# Editing a helical minibinder against an Fe-S protein

The starting design is a 91-residue minibinder that lays its second helix across an Fe-S protein, with the first and third helices adding contacts on either side. All structures and binding outcomes here are computed predictions, not laboratory measurements.

Target: MPDQIIKTPCVGLCSTVFGDRVCRGCKRFHHEIVNWNSYGEAEKRAVWLRLEQLLVQVMTAKLEVFDADKLRWQLTQRKIRFVANQSEYCWAYQLIARGARVITNVEAYGFVLLPEFRCWTLPDLRDAIDREFFLLSDAHYERYIAPSFLRDALGA

Starting binder: SSAERRYRLELRRVTREAVRLLRRPGLSDDDIREIYHSVVRAMSFFIYYERNGRDRRRVLRIYRRIMRANRAARRAGRYGELRKELLRLLQ

Predicted complex (target, then binder):
């Protein structure tokens, strides 16, 4: 049913790199962004599902959320926008993306960095997560979208 | 080239749709932000592939003004002025 609960993935940080097939901000593909306003519910949900899956893959390689309720509370107190029906790892991403410069003790927010990242600053971790999310999205485009787009262009 | 023509047509389609949507009453800030994103994405590809220097420069100027309006909306936490600027520039 079209109940209009499907929110936009746009975070207001539009890519300034001309020709990028993946948005640096929301990590959607070019065709998804230009067509978003004509997509139905199923298309929008598929996009959101992919974004969540890719982000969880990146986040679980960096940190562990041990108290999702505390994390949700912290996001609410800081008025940081998040998608409630996504994984708590997506919530952690929102907190880091918005608050990396002010967070001094991650455990107070309900997560811990994995040992490899214990000595990293949160701004550095934020930038690494963003870069890896972008690269993972671009790799998915190359693997799954580019072949069908090339086939259509060749008139097969 | 076929890419040049494709993204010129895409920009025309996206712009026409954006104006139609922006005229609707009751738009949320989220709605306006997503329409903005669709437009600037279409413009970015047009600018990248377009070979006609005059057309490319015209769209680049509009793109920069729209980006500036979006930054102001983000700072203000509300998107009404971005909606007005989009309607002014895209019609």
């Amino acid at each position: 049913m079209p109940d209009q609960i499907i929110k936009t993935p746009c975070v207001g940080l539009c890519s300034t790199v001309f020709g990028d097939r993946v948005c640096r901000g929301c990590k959607r593909f070019h065709h998804e962004i230009v067509n978003w306003n004509s997509y139905g519910e199923a298309e929008k949900r598929a996009v959101w599902l992919r974004l969540e899956q890719l982000l969880v893959q990146v986040m679980t390689a960096k940190l562990e959320v041990f108290d999702a309720d505390k994390l949700r509370w912290q996001l609410t107190q800081r008025k940081i926008r998040f998608v409630a029906n996504q994984s708590e790892y997506c919530w952690a991403y929102q907190l880091i993306a918005r608050g990396a410069r002010v967070i001094t003790n991650v455990e107070a927010y309900g997560f811990v960095l994995l040992p490899e990242f214990r000595c990293w600053t949160l701004p550095d971790l934020r930038d690494a997560i963003d870069r890896e999310f972008f690269l993972l999205s671009d790799a998915h485009y190359e693997r799954y979208i580019a072949p069908s787009f090339l086939r259509d262009a060749l008139g097969a | 080239s076929s890419a040049e023509r494709r993204y010129r047509l895409e920009l025309r389609r996206v712009t026409r749709e954006a104006v139609r949507l922006l005229r609707r009453p009751g738009l949320s800030d989220d709605d306006i932000r997503e329409i903005y994103h669709s437009v600037v994405r279409a413009m970015s590809f047009f600018i990248y592939y377009e070979r006609n220097g005059r057309d490319r420069r015209r769209v680049l100027r509009i793109y920069r003004r729209i980006m500036r309006a979006n930054r102001a909306a983000r700072r203000a936490g509300r998107y009404g002025e971005l909606r007005k600027e989009l309607l002014r520039l895209l019609q």

On binder helix 2, Y36 and H37 sit against the target's loop cysteines, E34 pairs with target R28, and S44, F45, I47 and Y48 gather around the target's F18–D20 loop. Helix 1 reaches target H30, V34, N35 and N37, while helix 3 meets target L13 and F18.

Each mutant is built on, and compared with, the baseline, meaning the best design so far.

## Y36D/A42Q/M67A

Binder Y36 rests on target C14, while A42 grazes target H30 and V34, and M67 grazes target T16. Relative to the baseline, this mutant is predicted to be highly detrimental to binding.

It has no reliable placement on the target. Trading an aromatic ring for a carboxylate beside the cysteine may be costly, but the three edits cannot be separated.

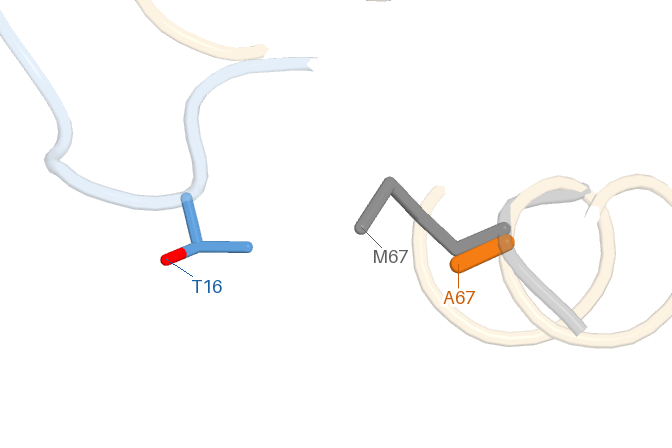
M67A near target T16, overlaid on the earlier pose, with the old side chain gray, the new one orange and the target blue. Throughout, dashed lines are the polar contacts of just the one model drawn; some don't hold up in repeat predictions, and the text doesn't count them.

## R13F/R33F/Y36K

R13 on helix 1 hydrogen-bonds to target N35. On helix 2, R33 lies near the like-charged target R81, and Y36 covers target C14. By prediction, the combination severely impairs binding.

No dependable pose emerges. Any relief of repulsion at position 33 is presumably outweighed by losses such as the hydrogen bond or the ring.

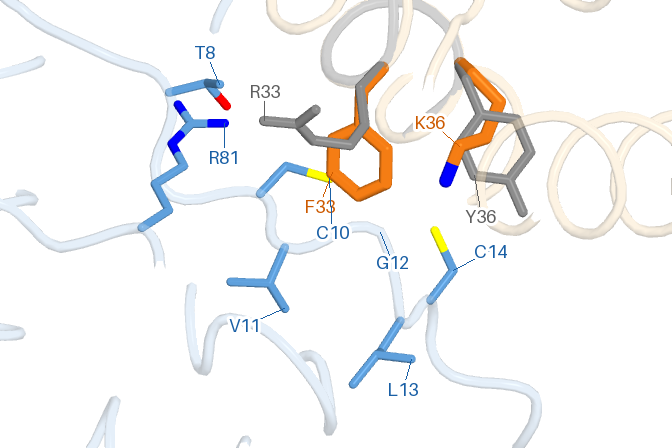
R33F/Y36K on the earlier pose, beside target C10, C14 and R81.

## E10R/S38A/R41Q

All three original residues make hydrogen bonds: E10 to target H30, binder S38 to target N37 and the I33 backbone, and R41 to the target's D20 backbone. The mutant's modelled grip loosens sharply.

Its position is too uncertain to read contacts from. Reversing a charge while disturbing several polar links may be too much at once.

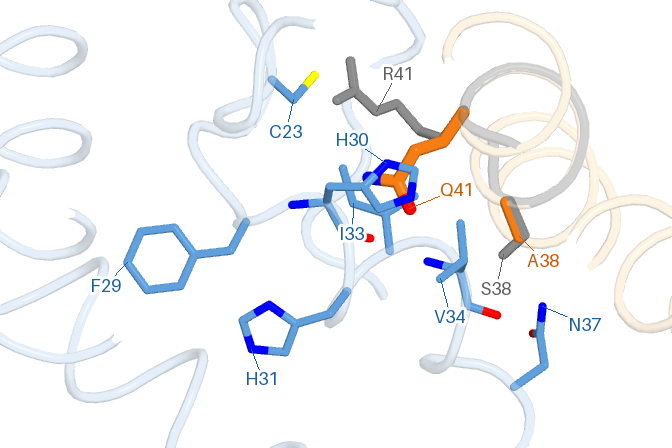
R41Q and S38A on the earlier pose, near target H30, I33, V34 and N37.

## Y36R/Y48K/M67E

Y36 lies on target C14, Y48 leans on target F18 and G19, and M67 brushes target T16. The binder bearing these edits is expected to stick far worse than the baseline.

There is no convincing docked arrangement. Flexible, charged side chains are probably poor substitutes for the flat tyrosine faces.

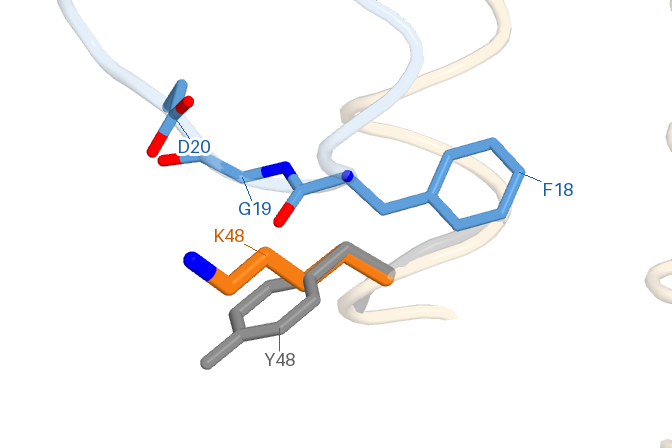
Y48K on the earlier pose, with target F18, G19 and D20.

## E34P/F45Y/R74Q

E34 engages target T8 and W36 and forms the salt bridge to R28. F45 covers target G19, D20 and H30, and R74 touches target L13. Basically, this set pushes predicted binding steeply downward.

The complex is left unresolved. Proline is a natural suspect because it breaks a helix's backbone hydrogen bonding, though either companion could contribute.

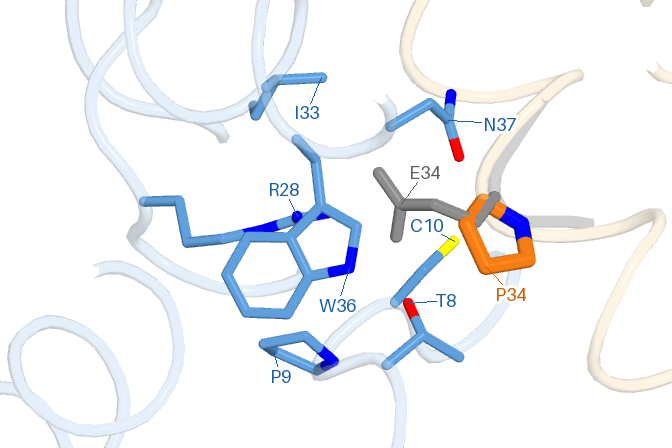
E34P on the earlier pose, among target T8, R28 and W36.

## I35L/R41M/F45G

Along helix 2, I35 skims target N37, R41 contacts target D20 and I33, and F45 lies against target G19, D20 and H30. The edits are computed to be strongly detrimental relative to the baseline.

No trustworthy pose results. Glycine removes the entire ring and tends to destabilize helices, a plausible but unisolated cause.

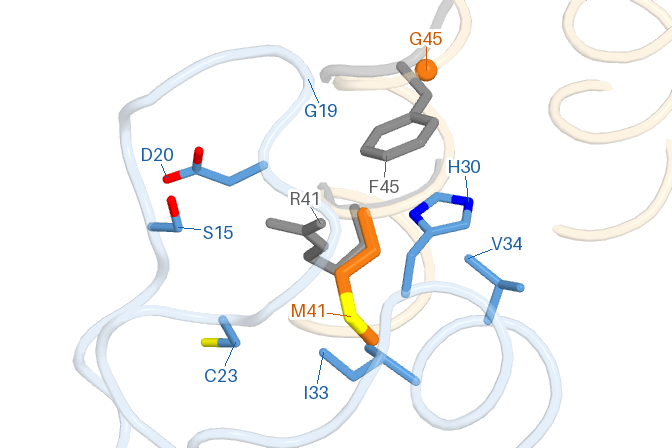
R41M/F45G on the earlier pose, facing target G19, D20, H30 and I33.

## R6K/F45Y/L60T

R6 has only glancing contact with target F149, as L60 does with target F18, while F45 sits between the target's loop and H30. The prediction is that these edits greatly impair binding.

New contacts cannot be assigned. The added hydroxyl may fit poorly at position 45, or the beta-branched threonine may unsettle helix 3.

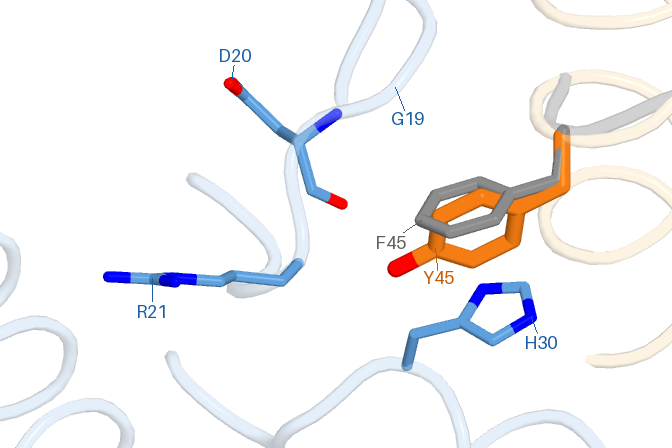
F45Y on the earlier pose, next to target G19, D20, R21 and H30.

## L60M

This single edit replaces the helix 3 leucine at the fringe of target F18. The predicted grip loosens a great deal.

The binder shifts, M60 finds no lasting target contact, and binder D30 loses its salt bridge to target R81. Leucine may brace the helices in a way methionine cannot, but its slight target contact does not explain so large a drop.

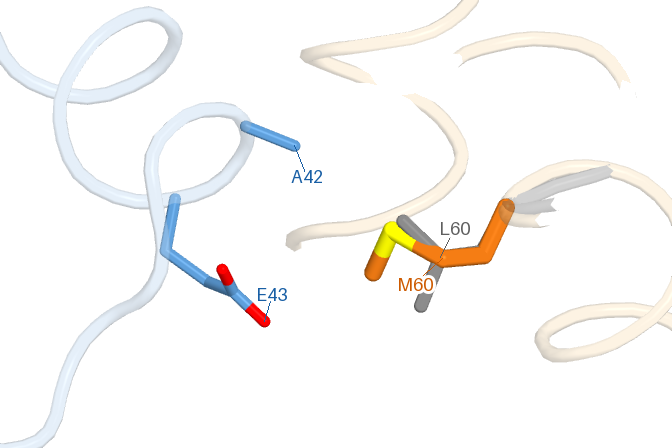
L60M with the old binder laid onto the new pose, near target A42 and E43.

## E34Q/Y48K/A72R

E34 pairs with target R28, Y48 rests on target F18 and G19, and A72 on helix 3 has no regular target partner. This binder is modelled as sticking much worse than the baseline.

It cannot be placed with confidence. Both mutants containing Y48K fare badly, which suggests, without proving, that the ring matters.

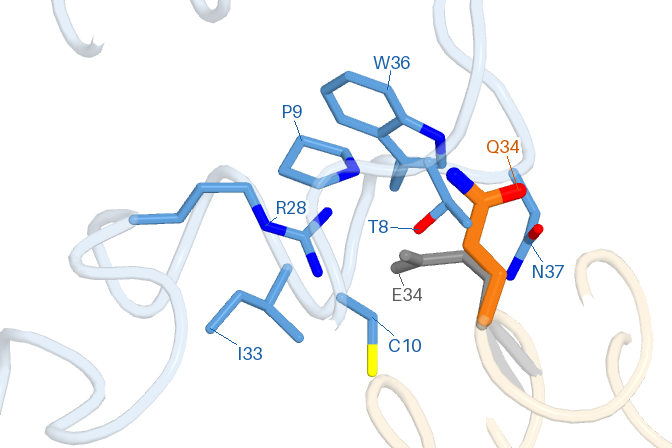
E34Q on the earlier pose, surrounded by target T8, R28, I33 and W36.

## R6W/V14Y/F45H

On helix 1, R6 and V14 just reach target F149 and V34, respectively. F45 presses on target G19, D20 and H30. Basically, the trio drives computed binding far downward, so the starting design remains the baseline.

No clear binding mode appears. Larger rings could crowd helix 1, and histidine offers a more polar surface than phenylalanine.

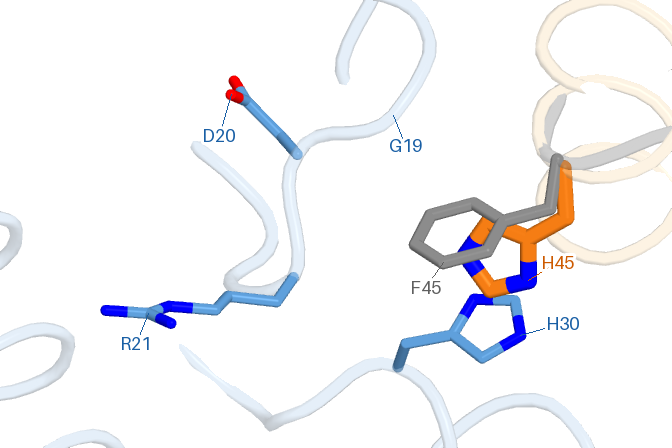
F45H on the earlier pose, against target G19, D20, R21 and H30.

## R41M

R41, midway along helix 2, hydrogen-bonds to the target's D20 backbone and lies against target I33. R41M is predicted to be beneficial for binding, and it becomes the baseline.

M41 nestles against target H30 and I33. Binder Y7 now meets target H30, and S44 bonds to the target's G19 backbone, although E10 stops packing against target H30 and binder S38 loses its hydrogen bonds. This spot seems to value nonpolar packing over a charged group. The poor showing of I35L/R41M/F45G therefore probably involves its other edits.

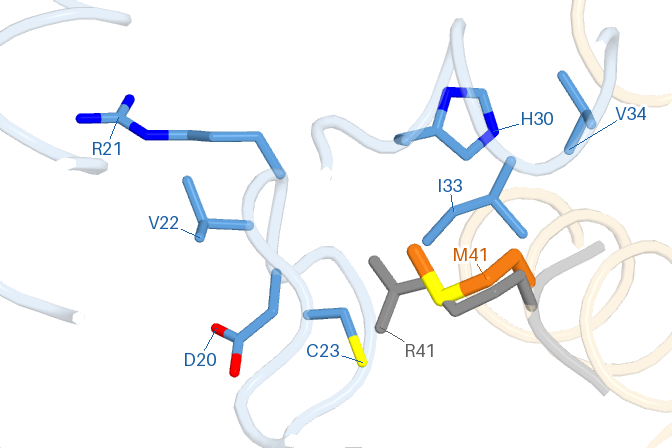
R41M among target D20, H30, I33 and V34.

## A72R

A72 on helix 3 makes no consistent contact with the target. In the prediction, A72R makes essentially no difference to binding, and it is not kept.

The arginine also finds no partner, although binder V14 settles against target V34. The position probably tolerates a long, charged side chain because it lies outside the interface.

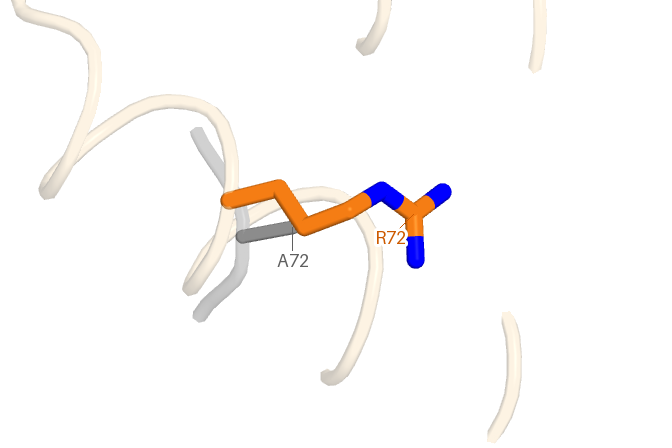
A72R, with no target residue close enough to draw.

## R6K/H37W/F45N

R6 grazes target F149, H37 fits among target C10, C14, C23 and I33, and F45 spans target G19, D20, R21 and H30. The expected grip loosens drastically.

No credible pose remains. Tryptophan may be too large for the cysteine site, and asparagine too small and polar to replace phenylalanine.

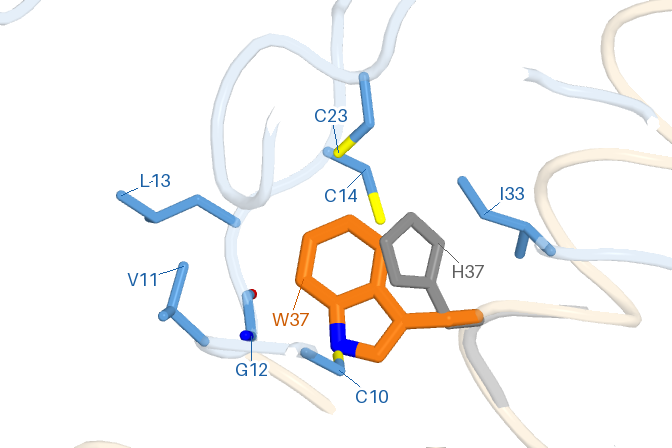
H37W on the earlier pose, amid target C10, C14, C23 and I33.

## M67E

In the current baseline, M67 on helix 3 touches target C14. The binder bearing M67E is predicted to stick about as well as the baseline, so methionine stays.

E67 keeps that contact, perhaps through the carbon portion of its side chain. This points toward the tyrosine edits in Y36R/Y48K/M67E, though that mutant has a different parent.

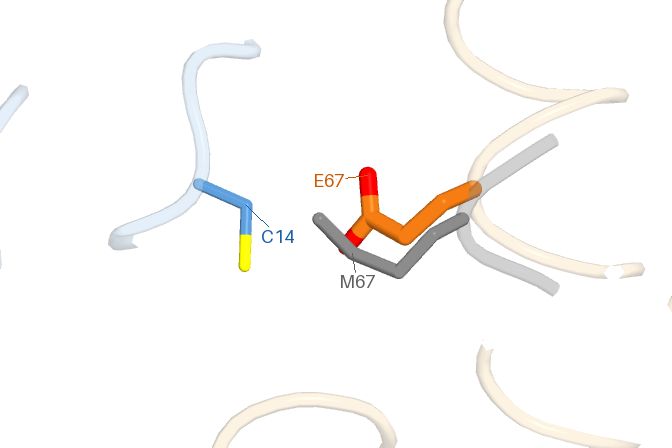
M67E beside target C14.

## E34Q

E34 hydrogen-bonds to target T8, lies against target T8 and W36, and forms a salt bridge with target R28. Basically, E34Q moves predicted binding almost nowhere, and the baseline is unchanged.

Q34 retains the T8 and W36 contacts and hydrogen-bonds to target R28 and the I33 backbone. Binder S38 regains its bond to that backbone, while D30 and V40 lose their packing on target T8 and C14, respectively. The new hydrogen bonds apparently offset the lost charge pair and packing.

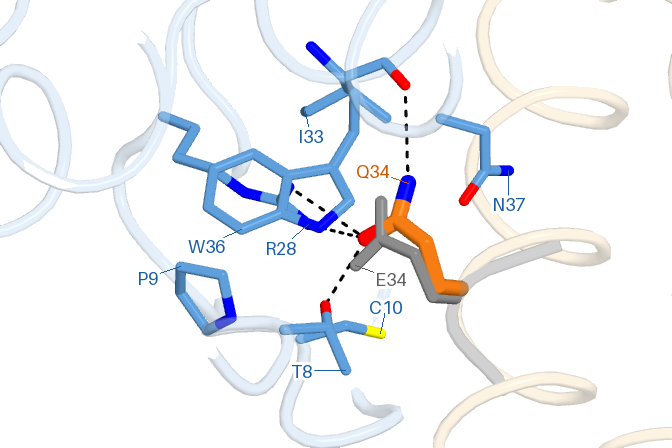
E34Q with target T8, R28, I33 and W36.

## E10Q/E17Q/E34Q

On helix 1, E10 bonds to target H30 and touches target V34, while E17 has no steady partner. E34 contacts target T8, R28 and W36. Relative to the baseline, the combination is predicted to be beneficial, and all three edits are carried forward.

Q10 keeps target V34 but loses the H30 bond, Q17 gains a hydrogen bond to target S38, and Q34 repeats its contacts from the single mutant. The binder's own S38 bonds to the target's I33 backbone and rests against target V34. Binder Y7, D30 and V40 lose their packing on target H30, T8 and C14, respectively.

Since E34Q alone is neutral, the gain probably comes from one or both helix 1 edits, possibly in concert with it. Glutamine keeps glutamate's reach, drops the charge and can donate hydrogen bonds, which may suit this largely uncharged stretch of target helix.

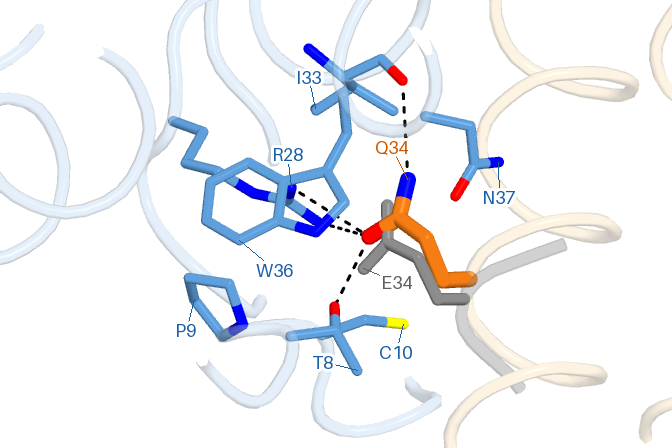
E34Q in the triple mutant, with target T8, R28, I33 and W36.

## What this target wants from a binder

The best design is the starting binder plus E10Q/E17Q/E34Q/R41M. It is predicted to bind far better than the start, with a confidently modelled interface.

Final binder: SSAERRYRLQLRRVTRQAVRLLRRPGLSDDDIRQIYHSVVMAMSFFIYYERNGRDRRRVLRIYRRIMRANRAARRAGRYGELRKELLRLLQ

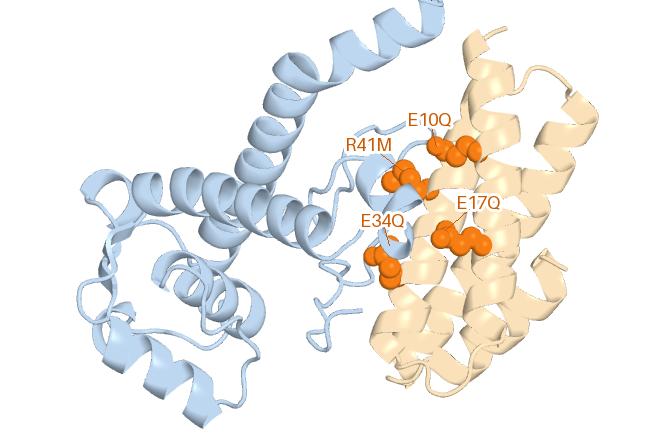
The whole final complex, with the target pale blue, the binder pale orange and side chains that differ from the start as orange spheres.

The predictions favor an interface carried by helix 2. The clearest preference is for methionine over arginine at binder position 41, against target H30, I33 and V34. Position 34 suits a hydrogen-bonding side chain near target T8 and R28, charged or not. Glutamines at binder positions 10 and 17 are favored as a set with Q34.

They also favor keeping Y36 and H37 against the target's cysteines, and F45 and Y48 over the target's F18–R21 loop. Every mutant replacing one of these rings is predicted to bind far worse, although each carries other edits too. Binder L60, near target F18, is best left alone, whereas M67E and A72R are tolerated without gain. On this evidence, avoid methionine at position 60, charged replacements for the interface tyrosines and, more tentatively, proline or glycine within helix 2.